# Swapping side chains on a minibinder for phosphoglycolate phosphatase

A helix-borne tyrosine offers its broad aromatic ring to a binder at this site on bacterial phosphoglycolate phosphatase. The site also includes histidines, nonpolar side chains and a stretch crowded with charges.

Target sequence: MSKFIAFDVDGTILNSWPVFEQEMVKYSAEQNMPQPCLDSIRHGYAFPHEVDFKWGLELHEQKPHLHNVYRRIDEHVAGVIPPLYDGALEFLQALKKRGYTLGIVTSKPSEPMAAVLKHYDLEPVFCGVRTSCDVRLRKEREKPAPDQLLSLAKELSFTPEQTVMIGDTTMDIHMGLAAGAHTIGVTWGNHCANRLTEAGAHNIASRDYDEVMSYITDLS

Starting minibinder, 63 residues: MFYTAMLILDILENSEDVEEAIEFIADAYSEDMVKALLFLVDDGSEEERKVNEVLERMRERRR

The predicted pose of the binder on its target:
């Protein structure tokens, strides 16, 4: 049944959080504060207002420090292309070889998204893309609303029932569920298995992309 | 989150009609995303005021 596989990017196929981690660690050292916890950094990349970075501060006291760290990330991420997760390239190529239609629904802006696709020679792999720029340009609602996923599926001539949404945050799972798509959560990005399960993910991959492939092929 | 946060702030700063921008953001984005912006803007800034106005608009829509 499933013919269209939609992907989030950052935390799903691109390992983007090390930049955030590096800036948090550097900033903590400069401020003579405890080093932040790796799990806190990973989760805080998605939802900083929900995460105690373990700086020994109350959440409201973290605000000026988070502002400074995010300014550094903003100044550094222009032109930076994160590495793919191990096995991601081979997995995407295997999906394409099997005849699946692949697309992207991401919160990343269009320009950096295009740079990633060009850098990894993934332009011919993905048949369509929705970025954060498309929310404004198309007057569609951002994740977790289903708008971008439904719009892309329709553009590619797939129904929601033929669609699989793969992502690492509750935003991805909620978007897929709201669209009526099958949802697969991955745990190597921002949100842990418990959070993705609570969001209602149909499947959870905790090891690697072979696990994701198995879930996809089992739907046929 | 980071990229979306910067885009929202750009919309609030550069729109010709601030009220229309607030309505659009309140409709198009999640409350969690907009709350995260409070960690990116200076206390007492015009940006903080606009972000809080978006949050209030979101809460009004749920009534």

All structures here are computed, and every effect on binding is judged from a prediction model's rating of the interface, not measured. Each variant adds one or two swaps to the working design, the best one so far. Target residues are always labelled as such, and all others belong to the binder.

## L40→N and D43→E

What happens when a leucine in helix 3 turns polar and a loop aspartate grows longer?

Result: The pair is expected to hurt binding. L40 had rested against target Y70, with a backbone hydrogen bond to target H67, while D43 formed a salt bridge with target K63. The variant cannot be placed reliably. Asparagine may be a poor partner for the tyrosine ring, but either swap could be responsible, and neither is kept.

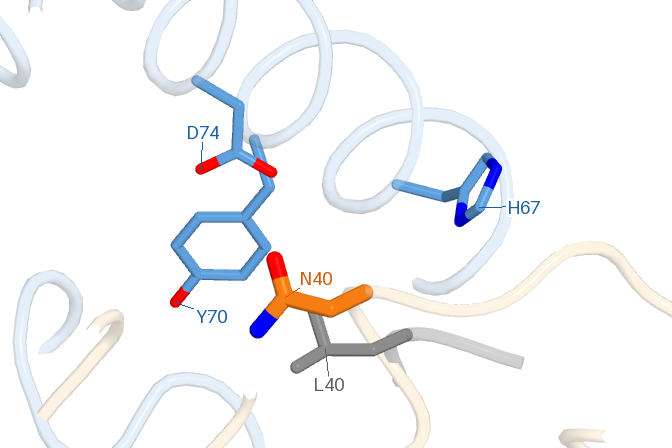
L40→N, with the old side chain in gray, the new one in orange and target H67, Y70 and D74 in blue. Dashes in these pictures mark polar contacts in a single prediction; the text goes by what most predictions agree on, which may be fewer bonds.

## M1→Y

Does an aromatic ring suit the binder's first position?

Result: This variant is inferior by the score and is dropped. M1 had touched target A46, and no dependable pose emerges with tyrosine. A rigid ring may fit beside that target loop less easily than flexible methionine.

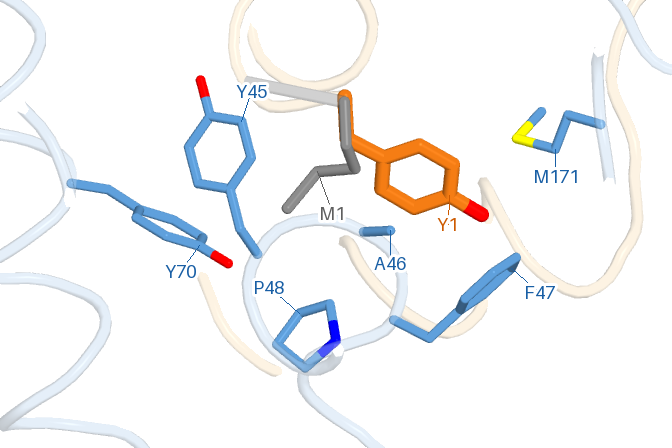
M1→Y with target Y45, A46, F47 and P48.

## D42→S

How does a small, neutral serine fare in the loop after helix 3?

Result: The swap is predicted to be severely damaging, so the starting design stays. D42 had only grazed target H67, and the variant's placement is uncertain. So faint a contact does not explain the loss.

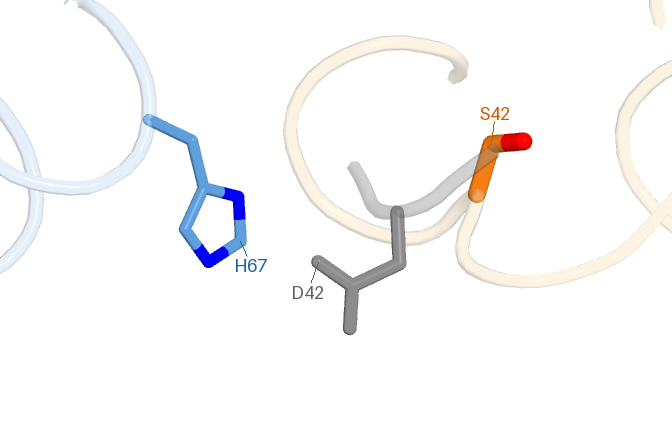
D42→S near target H67, with the variant laid onto the earlier pose.

## A28→E and D32→S

What if helix 2 gains an acid while helix 3 gives one up?

Result: The modelled interface deteriorates sharply, and both swaps are discarded. The backbone of A28 had hydrogen-bonded to that of target E142, while D32 lay against target F47, near the like charge of target E50. The new contacts are unresolved. Repulsion between E28 and target E140 and E142 is plausible, but its effect cannot be separated from that of S32.

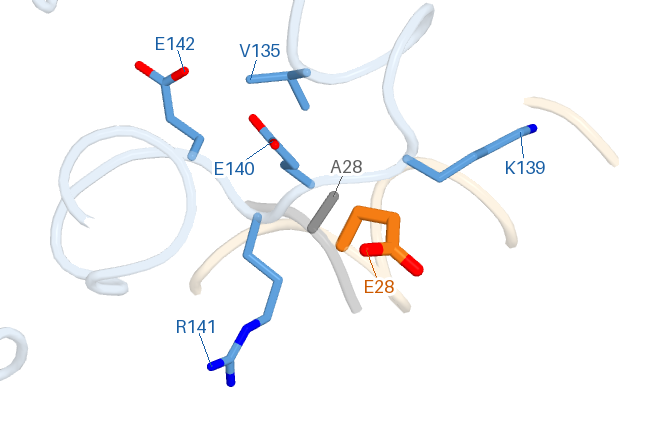
A28→E overlaid on the earlier pose, with target V135, K139, E140 and E142.

## A28→R

How does a long, positive side chain do at the same helix 2 position?

Result: Arginine is expected to enhance affinity. It retains the backbone hydrogen bond to target E142 and adds packing against target V135 and K139. Its long stem probably covers surface that alanine cannot reach, and its charge may suit the nearby glutamates. Elsewhere, M1 leaves target A46 and meets target H49, while F2 gains packing and a backbone hydrogen bond with target A46. R28 enters the working design.

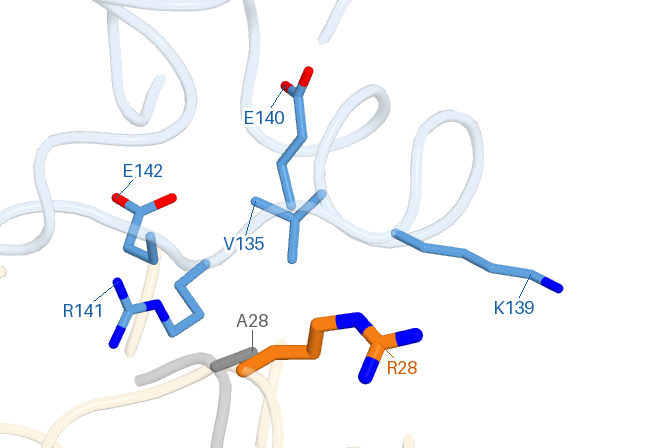
A28→R with target V135, K139, E140 and E142.

## L7→Y and D42→F

What do aromatic rings bring to helix 1 and the loop after helix 3?

Result: The variant is far inferior by the score and is set aside. In the working design, L7 has no stable partner, whereas D42 now forms a salt bridge with target K63. Phenylalanine cannot supply that charge, which may matter, although the paired swaps and an uncertain pose leave the cause open.

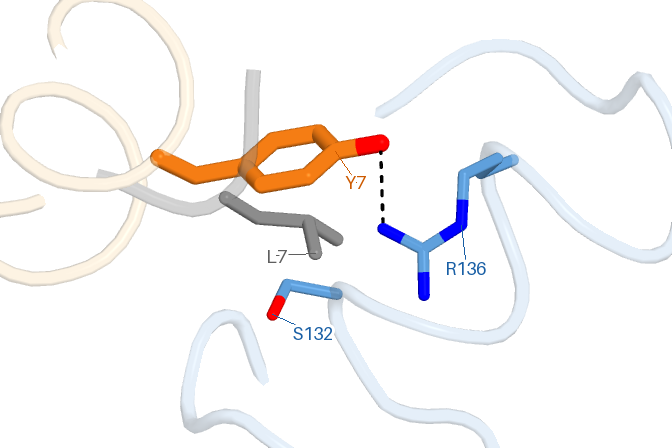
L7→Y with target S132 and R136.

## L40→S

What follows from serine alone at this position in helix 3?

Result: A large drop in affinity is predicted, and leucine stays. L40 now nestles against target P48 and L66, both nonpolar. The variant has no trustworthy pose, but a short hydroxyl side chain would probably leave that greasy patch uncovered.

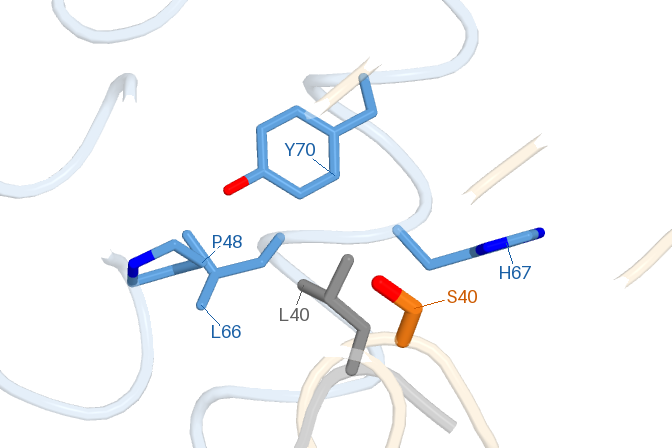
L40→S with target P48, L66, H67 and Y70.

## E13→Q and D43→Y

How does the binder respond when acids in helix 1 and the loop after helix 3 become neutral?

Result: These swaps are expected to hurt badly, and neither is retained. E13 had formed a salt bridge with target R71, while D43 has no persistent contact in this working design. Losing the charge pair is a possible cause, but the new arrangement is unresolved and Y43 may contribute.

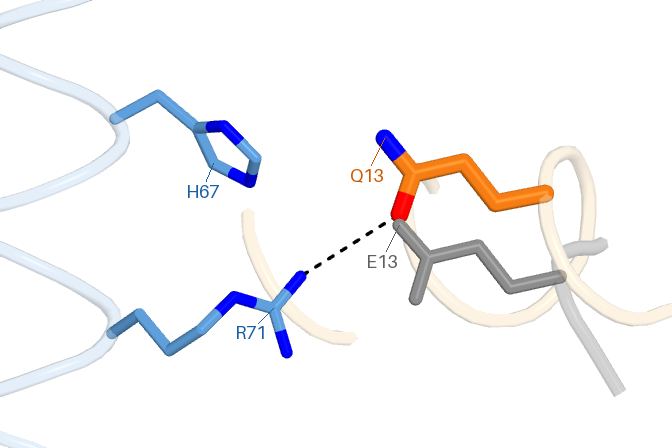
E13→Q with target H67 and R71.

## M1→R and E13→R

What is the effect of arginines at the start of the chain and in helix 1?

Result: Together they are predicted to be highly damaging and are rejected. M1 had lain against target F47 and H49, and E13 had paired with target R71. The variant cannot be positioned with confidence. Reversing the charge at position 13 could turn attraction into repulsion, though neither swap is tested alone.

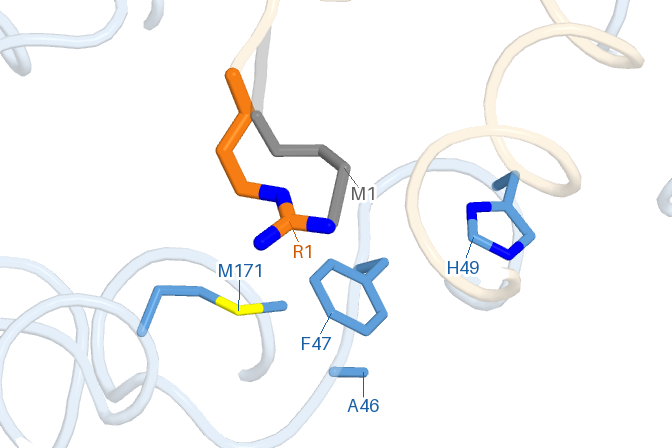
M1→R with target A46, F47, H49 and M171.

## R28→Q

How does neutral glutamine compare with arginine in helix 2?

Result: Glutamine is expected to reduce affinity greatly, so R28 remains. Arginine had lain along target V135 and K139, its backbone bonded to target E142. With no reliable pose for the variant, the loss of length or charge is only a tentative explanation.

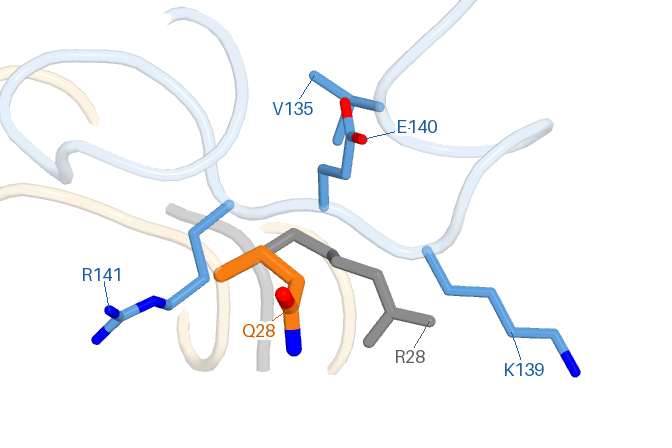
R28→Q overlaid on the earlier pose, with target V135, K139, E140 and R141.

## T4→K and L40→M

What happens with longer, more flexible side chains in helices 1 and 3?

Result: By the score, this combination is much inferior, and it is not carried forward. T4 had hydrogen-bonded to target S107 and E142, and L40 had covered target P48 and L66. Lysine may be too long to reproduce those bonds, or methionine may fit the patch less well. The variant's pose is too uncertain to tell.

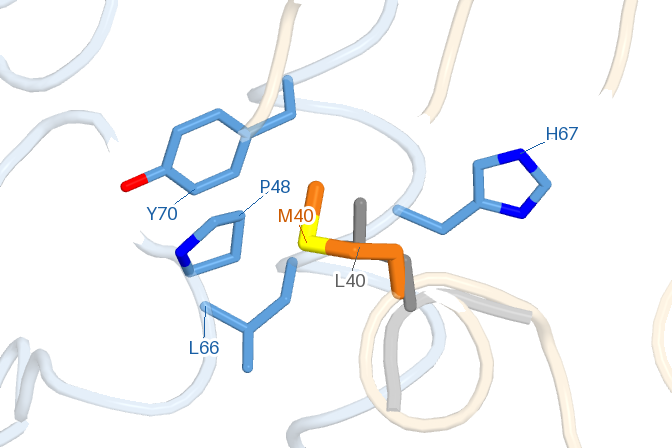
L40→M overlaid on the earlier pose, with target P48, L66, H67 and Y70.

## I11→L

Does moving a side-chain branch in helix 1 matter?

Result: The modelled interface improves, and L11 joins the working design. Both isomers only brush target R136. Elsewhere, M6 gains contact with target R71 and T4 loses its hydrogen bond to target S107. The direct contact does not explain the gain, which may reflect leucine's greater preference for helices.

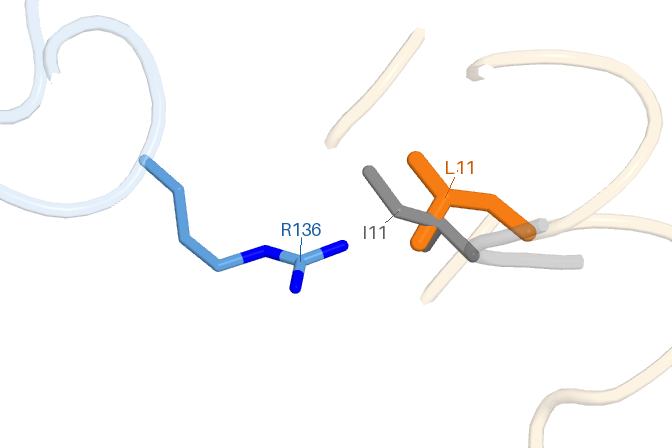
I11→L with target R136.

## L7→F and A36→S

What comes of adding a ring to helix 1 and a hydroxyl to helix 3?

Result: The pair is predicted to be advantageous, and both swaps are kept. F7 lightly touches target R136, where L7 had no lasting contact, and S36 sits against target H49 as alanine did. T4 gains packing with target E142, and D10 gains a salt bridge to target R71 while approaching the like charge of target D74. Helix 1 may be settling more favorably, but neither swap can take the credit alone.

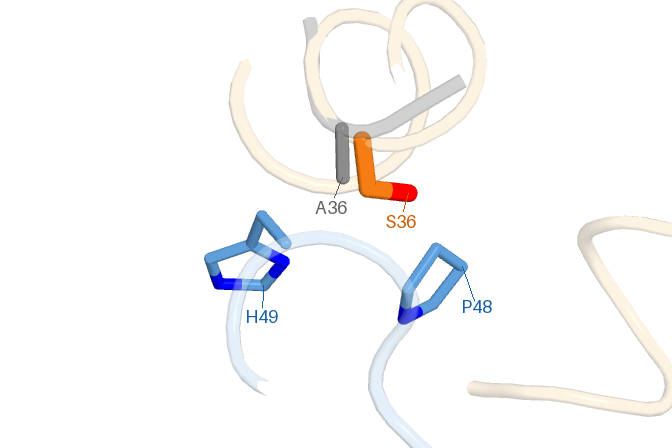
A36→S with target P48 and H49.

## F39→L

How does leucine compare with an aromatic ring in helix 3?

Result: Leucine is expected to reduce affinity, so F39 stays. Phenylalanine spans target P48 and H49, whereas leucine reaches only the histidine. A broad, flat ring probably matches these neighboring rings better than a smaller, branched group.

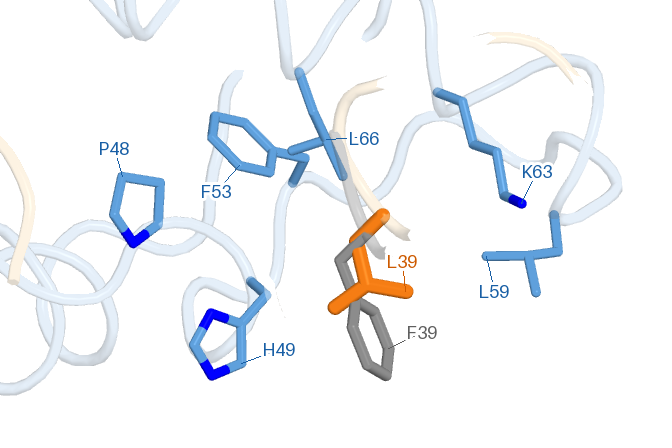
F39→L with target P48, H49, F53 and L66.

## F2→M

What if a flexible chain replaces the ring at the start of helix 1?

Result: The modelled interface deteriorates, and F2 is retained. Methionine still meets target F20, Y70 and I73, but loses contact with target A46 and D74, including the backbone hydrogen bond to the alanine. M1 picks up target A46, while S36 loses target H49. The ring seems to fill this largely nonpolar pocket more completely.

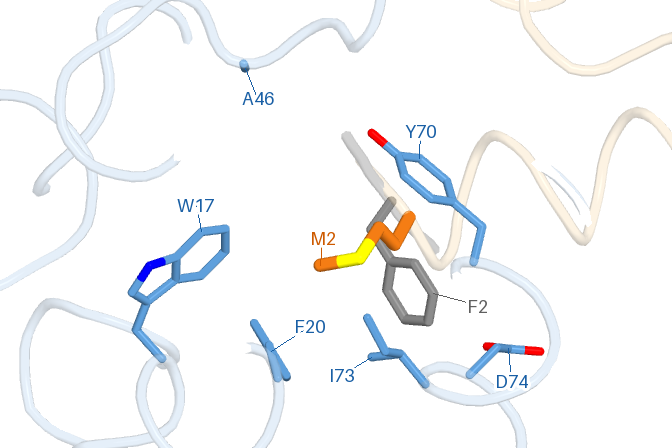
F2→M with target F20, A46, Y70, I73 and D74.

## R28→Q alongside F7, L11 and S36

How does glutamine fare in helix 2 now that the working design has changed?

Result: It is again predicted to be strongly damaging, and arginine is kept. This time the contacts are resolved. Q28 preserves the packing with target V135 and K139 and the backbone bond to target E142, and even adds hydrogen bonds to the backbone of target E140 and R141. These contacts do not account for the loss. Arginine's positive charge near the target's glutamates may be worth more than the added bonds.

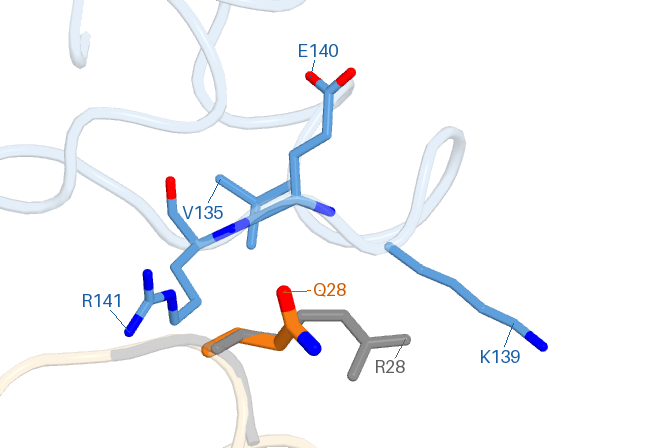
R28→Q with target V135, K139, E140 and R141.

## M33→I and D43→E

What results from a branched residue in helix 3 and a longer acid in the following loop?

Result: Affinity is expected to fall steeply, so neither swap is adopted. I33 skims target A46 and F47, where M33 had no regular partner, and E43 loses the salt bridge that D43 makes with target K63 in this working design. A5 gains contact with target Y70, but F2 loses its backbone bond to target A46 and its packing with target D74, and T4 loses its hydrogen bond to target E142. Such scattered changes suggest a shift of the binder, which either swap might cause.

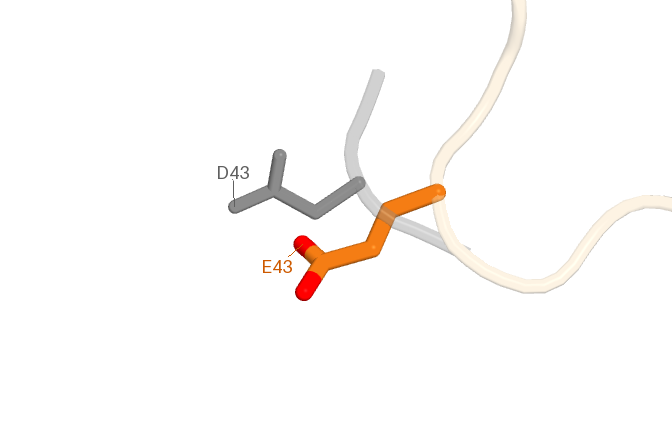
D43→E with the old binder laid onto the new pose and no target residue close enough to draw.

## F24→N

How does a small amide do in place of a ring in helix 2?

Result: The variant is far inferior by the score, and F24 stays. Phenylalanine lies against target R136, while asparagine finds no consistent partner. D10 also moves away from the like charge of target D74, but any relief is insufficient. The ring probably gives the target arginine a broad surface to rest on, and may also support the binder's fold.

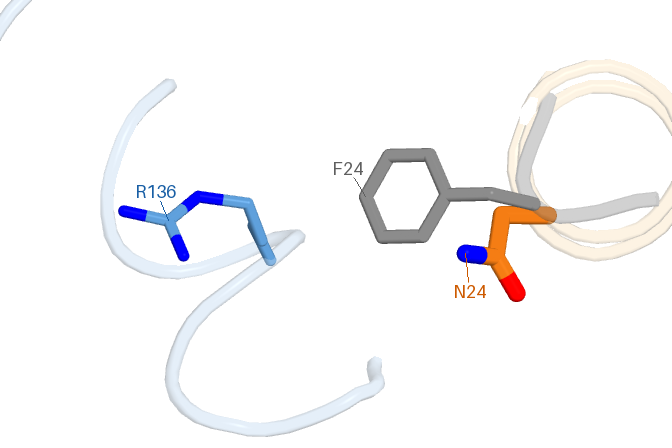
F24→N with target R136.

## The design with L7→F, I11→L, A28→R and A36→S

The best design overall carries these four swaps. It is far superior to the start by the score, and its interface is predicted with confidence.

Final sequence: MFYTAMFILDLLENSEDVEEAIEFIADRYSEDMVKSLLFLVDDGSEEERKVNEVLERMRERRR

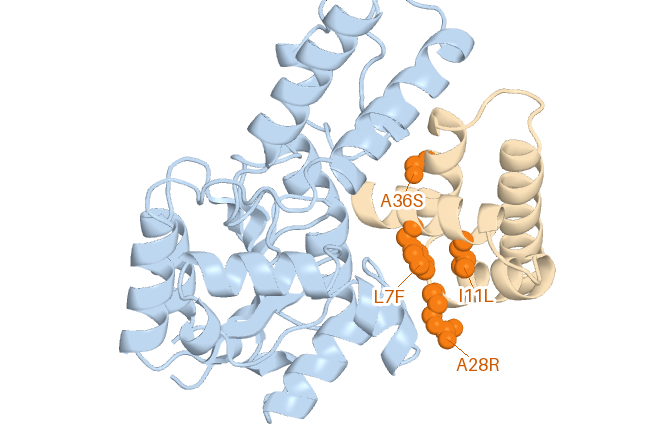
The whole final complex, with the target in pale blue, the binder in pale orange and side chains that differ from the start as orange spheres.

## What this target wants from a binder

The predictions favor large nonpolar side chains at the main contacts: F2 among target F20, A46, Y70 and I73, F24 against target R136, F39 across target P48 and H49, and L40 on target P48, L66 and Y70. They also favor arginine at position 28, beside target V135, K139 and E142, over alanine or glutamine. L11 and the combination of F7 and S36 are preferred too, perhaps for indirect reasons.

Polar contacts complete the modelled interface, with Y3 bonding to target K108, T4 to target E142, D10 to target R71 and D43 to target K63, although no variant isolates their value.

The predictions argue against replacing the rings at positions 2, 24 and 39, putting a small polar residue at 40, or placing tyrosine at 1. They favor keeping D42 and, less certainly, E13. Extra hydrogen bonds are no guarantee of a better predicted interface, as glutamine at position 28 shows.